A phenylalanine stands out from a strand of the target, a PX domain-containing protein from Bilateria, in a site that also takes in a loop and parts of its helices. The binder is an 88-residue helical minibinder.

The target's sequence: MATKAKQDKIWFFDVTDPQLHPNGFTIYRVTCKVFMINSPESLTETVVWKRYNDFKQLFKAMFSLHRALHRRDKFPEFAKPKVFGIFEESVIEERRQSALRLLRFISEQPHLSNSNVLRKFLEVVLYF

The starting binder's sequence: EKEKEKEKERDKEEIKILLRELRELLKKKELDIDEIVKVIRKILKYAKSQDAERAGKYQSFLDDFVKGGDEAGIVRFGKALIREYDPQ

A model of the two together, with the target as the first chain:
């Protein structure tokens, strides 16, 4: 008999393909795969498109949740807001890396990965 | 038929040996990610005789983590495989 009732849940995240949205902001493709290790046929794949502000809101909500549970794990830094130069390749790449770093951190923390905050973030939003 | 059963049993023993190696690699203070990936790939190679479809899916997940440079994901995946194949 296993002492743990839970099955290991494995998350994979990627943030790719920055594109300019007609309304003047960059959107990024977020790919999420999740499966139970003992049931790899349970694999689900979600693709959503998100912008910097979406990632910033995710960061704020997850930071709040993480701190409310008195966790000691270092929370990653997130790319700071910018007024100018938001279409520079270096800013787009910095934001992509920040988003990826945040999502990977979430994937390692069950209290974050199992949260309604992540679930809502991964809900499909049609930009195209 | 008896040859296939002997091959499966031999592969099962190889997996046990490799899981022990993987466990030792994961205990080190400085993790050798390349060696961890190598050992996981060997485990999955032998796991094909046990369940080819499952082994193939695990290989696909490992490939995703490796391609993305997700070292923490590789480590978590390795630990989960140990628990799945050898729950002690």

Every structure here is a model, and every verdict on binding is computed rather than measured. Each candidate is made from the best design so far, the incumbent, and compared with it. Residues discussed with numbers from 54 to 84 are the binder's; all others are the target's.

## Positions 65 and 77

The binder's Phe65 rests on the target's Ile10 and Phe12, and Phe77 on Phe35 and Ile37. Do Phe65→Tyr and Phe77→Glu reduce the predicted affinity?

Yes, greatly, and no reliable bound arrangement emerges. Both changes bring polar groups to a greasy surface. Burying glutamate's charge is probably the costlier, but this candidate cannot separate them.

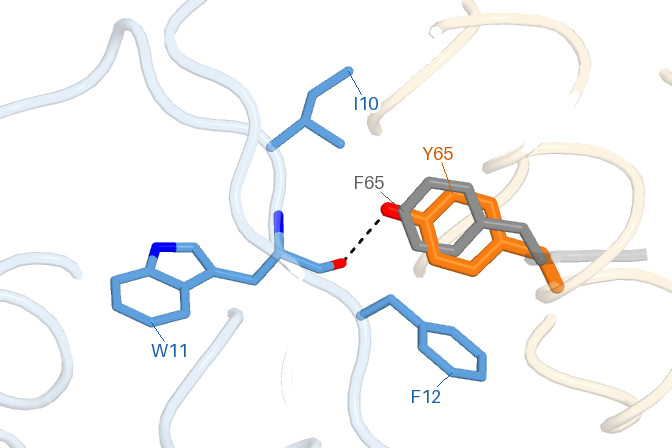
Phe65→Tyr beside the target's Ile10, Trp11 and Phe12, with the old side chain gray, the new one orange and target residues blue. These views use one predicted model apiece and draw its polar contacts as dashes; only those that persist from model to model count as bonds in the text.

## Positions 70 and 81

Asp70, in a binder loop, forms a salt bridge with the target's Arg104 but sits near the like-charged Glu108. Leu81 only grazes Ile37. Are Asp70→Gln and Leu81→Tyr predicted to be enhancing, neutral or detrimental?

About neutral, so the incumbent stays. Gln70 still leans on Arg104, and losing the attraction may be offset by losing the repulsion. Tyr81 remains at the fringe.

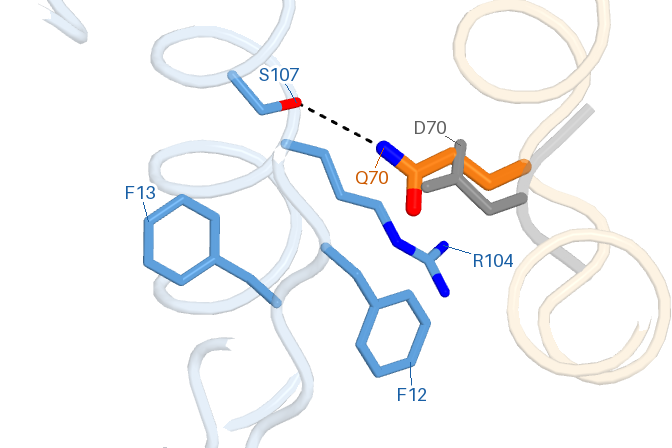
Asp70→Gln with the target's Phe12, Phe13, Arg104 and Ser107.

## Positions 54 and 83

Arg54 hydrogen-bonds to the backbone of the target's Asn38 and lies against Pro40, while Arg83 pairs with Asp8. Do Arg54→His and Arg83→His make the modeled association less stable?

Yes, far less, with no dependable docking found. Histidine is shorter and mostly uncharged, so two polar links may fail at once.

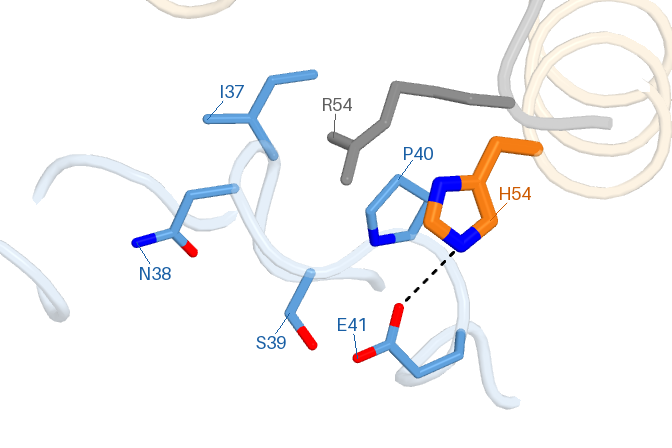
Arg54→His beside the target's loop around Asn38 and Pro40.

## Positions 61 and 68

Phe61 covers the target's Phe35 and Leu43, and the backbone of Gly68 hydrogen-bonds to Arg104. Are Phe61→Leu and Gly68→Arg expected to weaken the binder's hold?

Yes, they are. Arg68 gains a salt bridge with Asp14, but Leu61 touches Phe12 instead of the old partners, and Asp70 loses its bridge to Arg104. The new ion pair apparently cannot cover these losses.

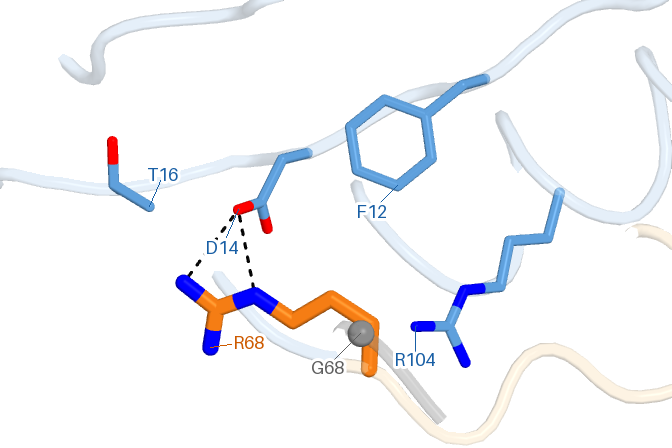
Gly68→Arg among the target's Phe12, Asp14, Thr16 and Arg104.

## Positions 80 and 81

Ala80 sits against the target's Ile37, which Leu81 just brushes. Do Ala80→Gly and Leu81→Trp lower the computed affinity?

Yes, they lower it. Neither new residue makes much contact with Ile37. Glycine gives up a methyl group and may loosen the helix, while tryptophan's bulk adds no evident packing.

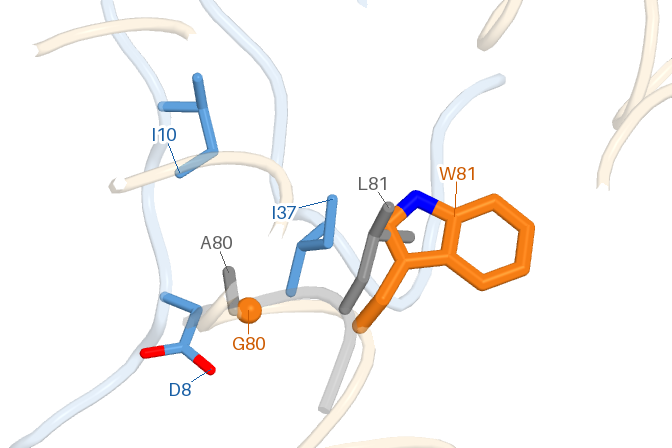
Ala80→Gly and Leu81→Trp near the target's Asp8, Ile10 and Ile37.

## Positions 54 and 84

Arg54 reaches the target's Asn38 backbone and Pro40, and Glu84 lies against Asn38. In the model, do Arg54→His and Glu84→Asn enhance binding, impair it or leave it alone?

They leave it about the same, and are not kept. His54 retains Pro40 and hydrogen-bonds to Glu41; Asn84 bonds to Asp8 and touches Ile37. Histidine can thus be tolerated at 54, suggesting that the earlier collapse involved Arg83→His, alone or in combination.

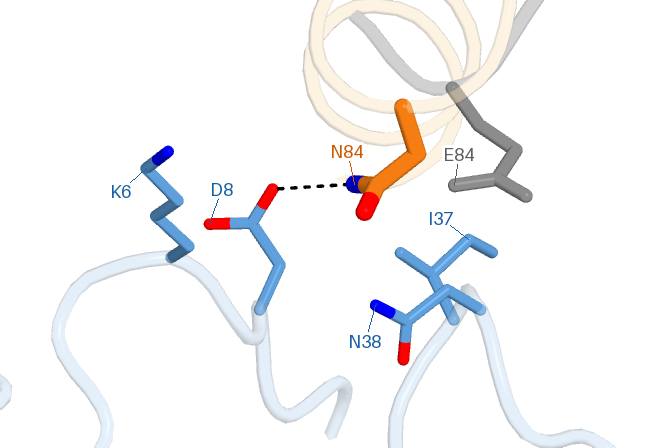
Glu84→Asn with the target's Lys6, Asp8, Ile37 and Asn38.

## Positions 68 and 72

Gly68 meets the target's Arg104 through its backbone, and Ala72 hardly reaches Glu108. Do Gly68→Ser and Ala72→Gln destabilize the predicted complex?

No, it becomes more stable, and this candidate is the new incumbent. Ser68 keeps the backbone bond, adds another hydrogen bond to Arg104 and nestles against Phe12. Gln72 stays marginal, so the small, polar serine is the likelier contributor, though neither change is tested alone.

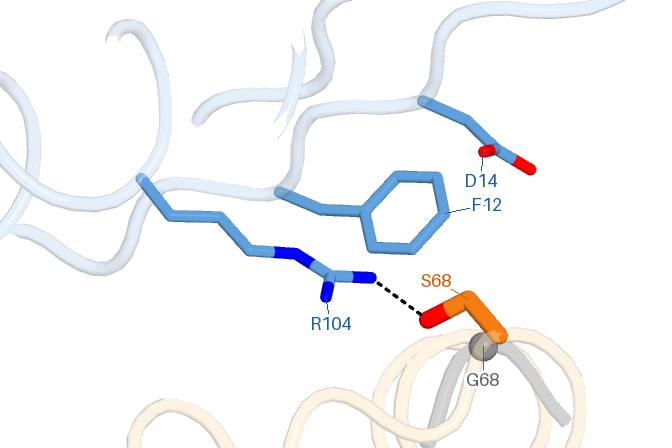
Gly68→Ser beside the target's Phe12, Asp14 and Arg104.

## Positions 64 and 68

Asp64 forms a salt bridge with the target's Lys33, Ser68 bonds to Arg104, and both touch Phe12. With Asp64→Leu and Ser68→Leu, does the modeled grip loosen?

Yes, severely; the binder finds no convincing placement. Leucine can replace neither side chain's polar bond, and it may crowd position 68.

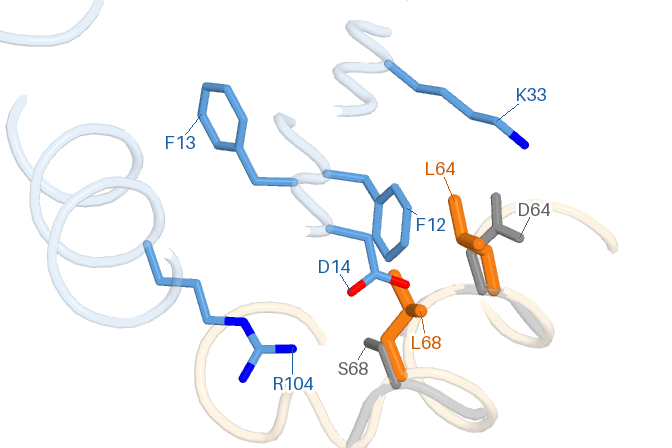
Ser68→Leu and Asp64→Leu, laid onto the earlier design's pose, near the target's Phe12, Lys33 and Arg104.

## Position 76

In the incumbent, Arg76 hydrogen-bonds to the target's Ser107 and forms a salt bridge with Glu108. Does Arg76→Gln cost predicted affinity?

Yes, it does. Gln76 loses both links and merely skims Ile10. Reaching this target helix seems to call for arginine's length and positive charge.

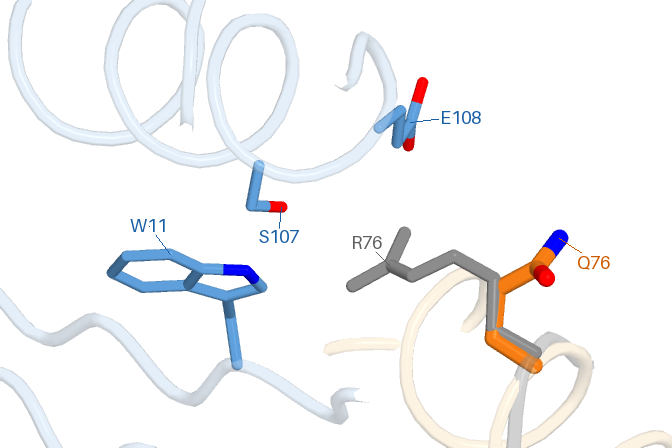
Arg76→Gln with the target's Trp11, Ser107 and Glu108.

## Positions 69 and 77

Gly69, in the binder's loop, lightly touches the target's Arg104, and Phe77 rests on Ile37. Is the computed effect of Gly69→Ala and Phe77→Val enhancing, neutral or detrimental?

Detrimental. Ala69 has no lasting contact, Val77 scarcely reaches Ile10, and Arg54 and Tyr58 lose their bonds to the backbone of the target's loop. Valine may be too short, though alanine could also strain the binder's turn.

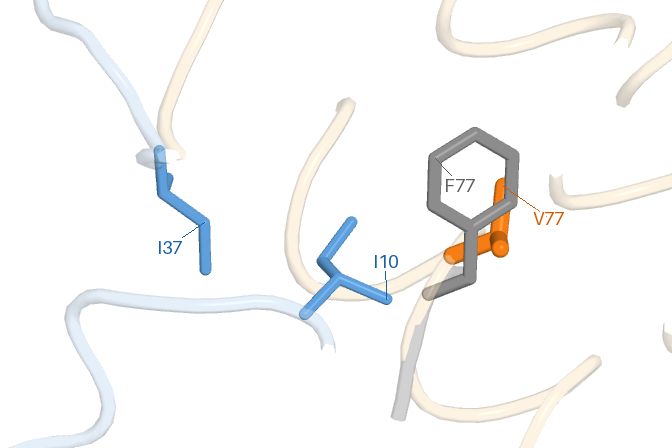
Phe77→Val near the target's Ile10 and Ile37.

## Positions 65 and 84

Phe65 spans the target's Ile10, Trp11 and Phe12, while Glu84 touches Asn38. Is the association predicted to be less stable with Phe65→Gly and Glu84→Gln?

Yes, much less. Gln84 preserves the Asn38 contact, but Gly65 keeps only a faint touch on Phe12. The gap left by the ring is the probable cause.

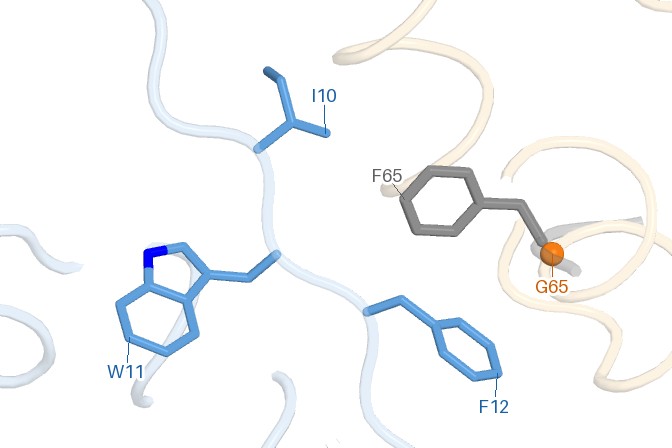
Phe65→Gly opposite the target's Ile10, Trp11 and Phe12.

## Position 84

Glu84 lies against the target's Asn38. Does Glu84→Ile reduce how well the binder is expected to hold on?

No, the hold is essentially unaffected, and the incumbent stays. Ile84 settles on Ile37, while Tyr58 and Phe77 lose touch with that residue. Contacts seem to be traded, and the negative charge looks dispensable.

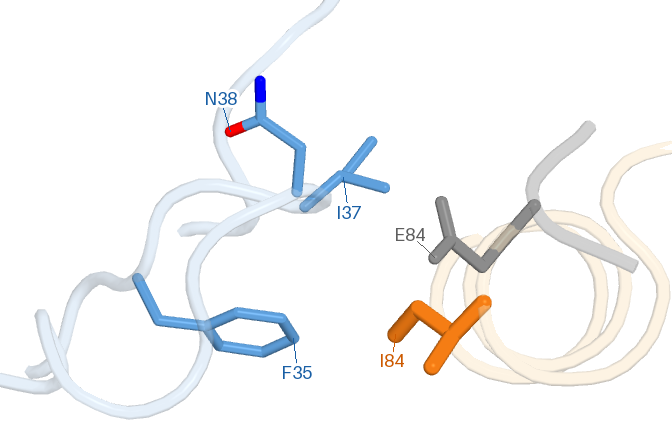
Glu84→Ile beside the target's Phe35, Ile37 and Asn38.

## Positions 61 and 70

Phe61 now contacts the target's Ile10, Phe12, Lys33, Val34, Phe35 and Leu43, and Asp70 pairs with Arg104. Do Phe61→Leu and Asp70→Glu reduce the modeled affinity?

Yes, sharply. Glu70 keeps the salt bridge, but Leu61 loses Lys33, Val34 and Leu43, and the binder's contacts with Pro40 disappear. Leucine probably cannot span this broad patch as an aromatic ring does.

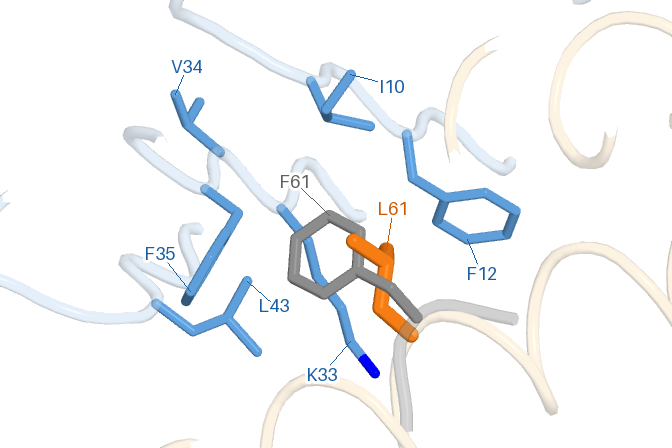
Phe61→Leu among the target's Ile10, Phe12, Lys33, Val34, Phe35 and Leu43.

## Position 77

Phe77 leans on the target's Ile37. Is Phe77→Gly predicted to help, harm or make no difference?

It does great harm. Gly77 is almost out of contact, Tyr58 loses its bond to the Ile37 backbone, and Arg54 shifts to other partners. Hydrophobic bulk here probably supports both the interface and the binder's own helices.

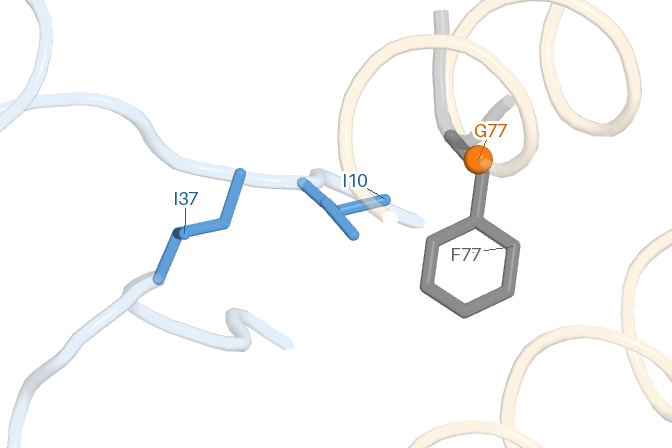
Phe77→Gly with the target's Ile10 and Ile37.

## Positions 68 and 84

Ser68 touches the target's Phe12 and bonds to Arg104; Glu84 rests on Asn38. Do Ser68→Glu and Glu84→Ala make the computed association less stable?

Yes, by a wide margin. Glu68 loses the bonds to Arg104 and brings its negative charge close to Asp14, while Ala84 makes only glancing contact. Since 84 tolerates other substitutions, suspicion falls mainly on the glutamate.

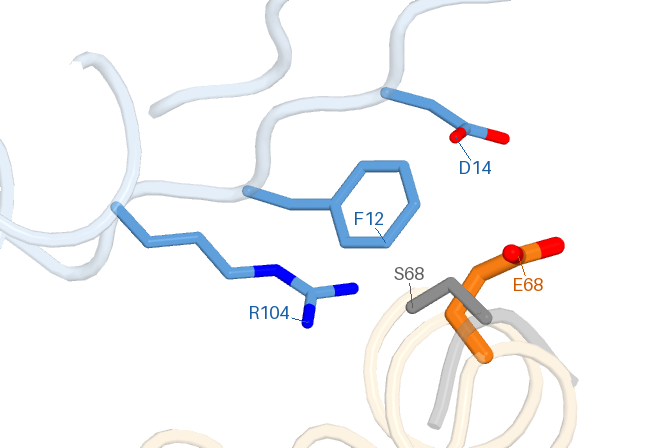
Ser68→Glu among the target's Phe12, Asp14 and Arg104.

## Positions 57 and 61

Lys57 lies across the target's Phe35 and Pro40, and Phe61 covers the patch from Ile10 and Phe12 to Phe35 and Leu43. Do Lys57→Ala and Phe61→Glu weaken the predicted hold?

Yes, drastically, leaving no trustworthy model of the complex. A charge in the middle of the hydrophobic patch is the likely reason, although alanine's share is unknown.

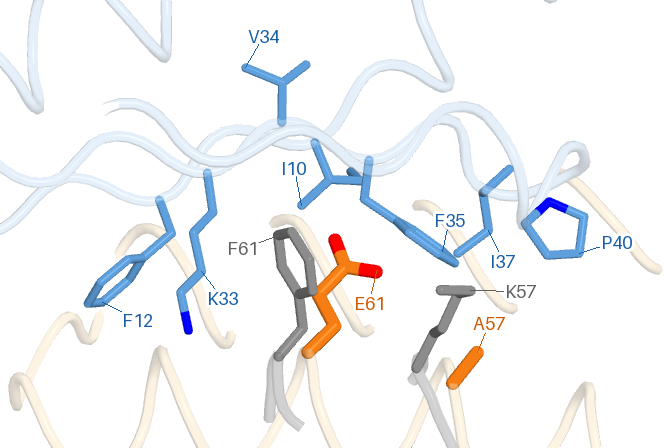
Phe61→Glu and Lys57→Ala, laid onto the earlier design's pose, near the target's Phe12, Lys33, Phe35 and Pro40.

## Position 57

Lys57 touches the target's Phe35 and Pro40. Does Lys57→Thr reduce the predicted affinity?

No, it raises it, and this candidate becomes the incumbent. Thr57 keeps only Phe35, and the binder's Ser60 gains a hydrogen bond to Lys33. A compact side chain may sit more comfortably against the ring, but the contacts do not fully explain the gain.

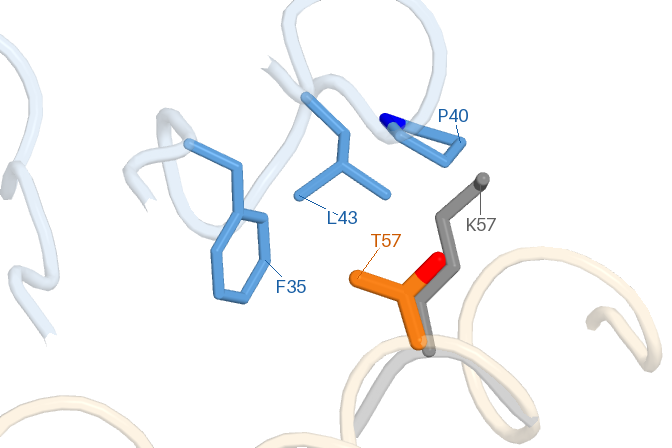
Lys57→Thr beside the target's Phe35, Pro40 and Leu43.

## Positions 70 and 77

Asp70 forms a salt bridge with the target's Arg104, and Phe77 now contacts Ile10 and Ile37. Are Asp70→Tyr and Phe77→Leu enhancing, neutral or detrimental in the model?

Enhancing, and both are carried forward. Tyr70 lies against Arg104 and hydrogen-bonds to Glu108, while Leu77 meets Phe35, though Tyr58 lets go of Ile37. Tyrosine may suit both charged neighbors, and leucine seems to retain enough bulk where valine and glycine fall short. The credit cannot be divided.

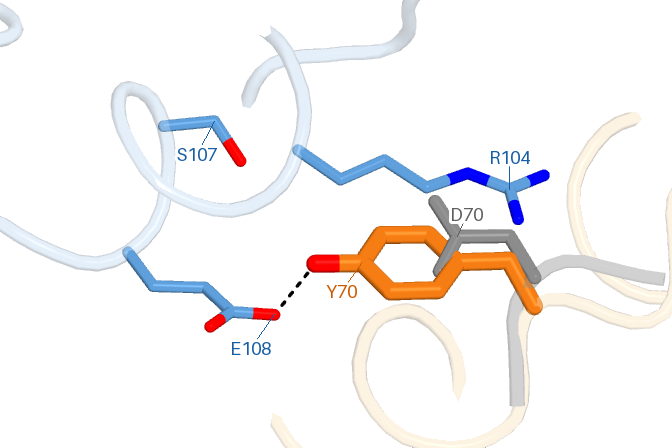
Asp70→Tyr with the target's Arg104, Ser107 and Glu108.

## The resulting design

The best design overall carries Lys57→Thr, Gly68→Ser, Asp70→Tyr, Ala72→Gln and Phe77→Leu. It is predicted to bind far better than the starting binder, with a confidently modeled interface.

Its sequence: EKEKEKEKERDKEEIKILLRELRELLKKKELDIDEIVKVIRKILKYAKSQDAERAGTYQSFLDDFVKSGYEQGIVRLGKALIREYDPQ

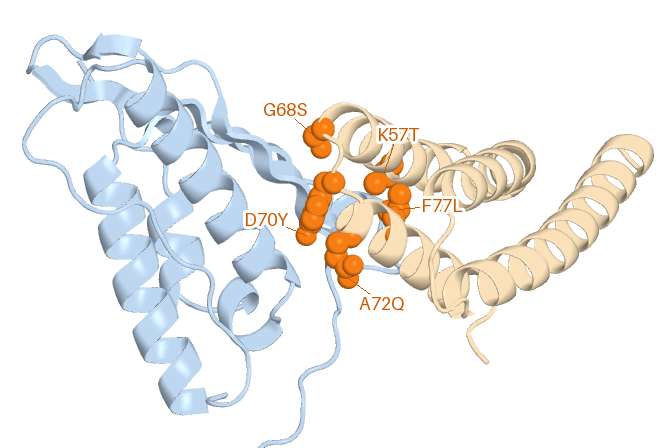
The whole final complex, with the target pale blue, the binder pale orange and side chains that differ from the start as orange spheres.

## What this target wants

The predictions favor a hydrophobic center over the target's Ile10, Trp11, Phe12, Phe35 and Ile37. The binder supplies it with phenylalanines at 61 and 65, a sizable nonpolar residue at 77 and alanine at 80, with threonine at 57 alongside.

Around that center, they favor matched polar partners: Asp64 and Ser60 for the target's Lys33, a small serine at 68 for Arg104, tyrosine at 70 for Arg104 and Glu108, and arginine at 76 for Glu108. Positions 54 and 84 appear more forgiving.

They disfavor charges or cavities in the center, leucine at 61, and large side chains at 68, including an acid near the target's Asp14. Most of these lessons come from paired changes; the preferences at 57 and 76, and the need for bulk at 77, rest on single ones.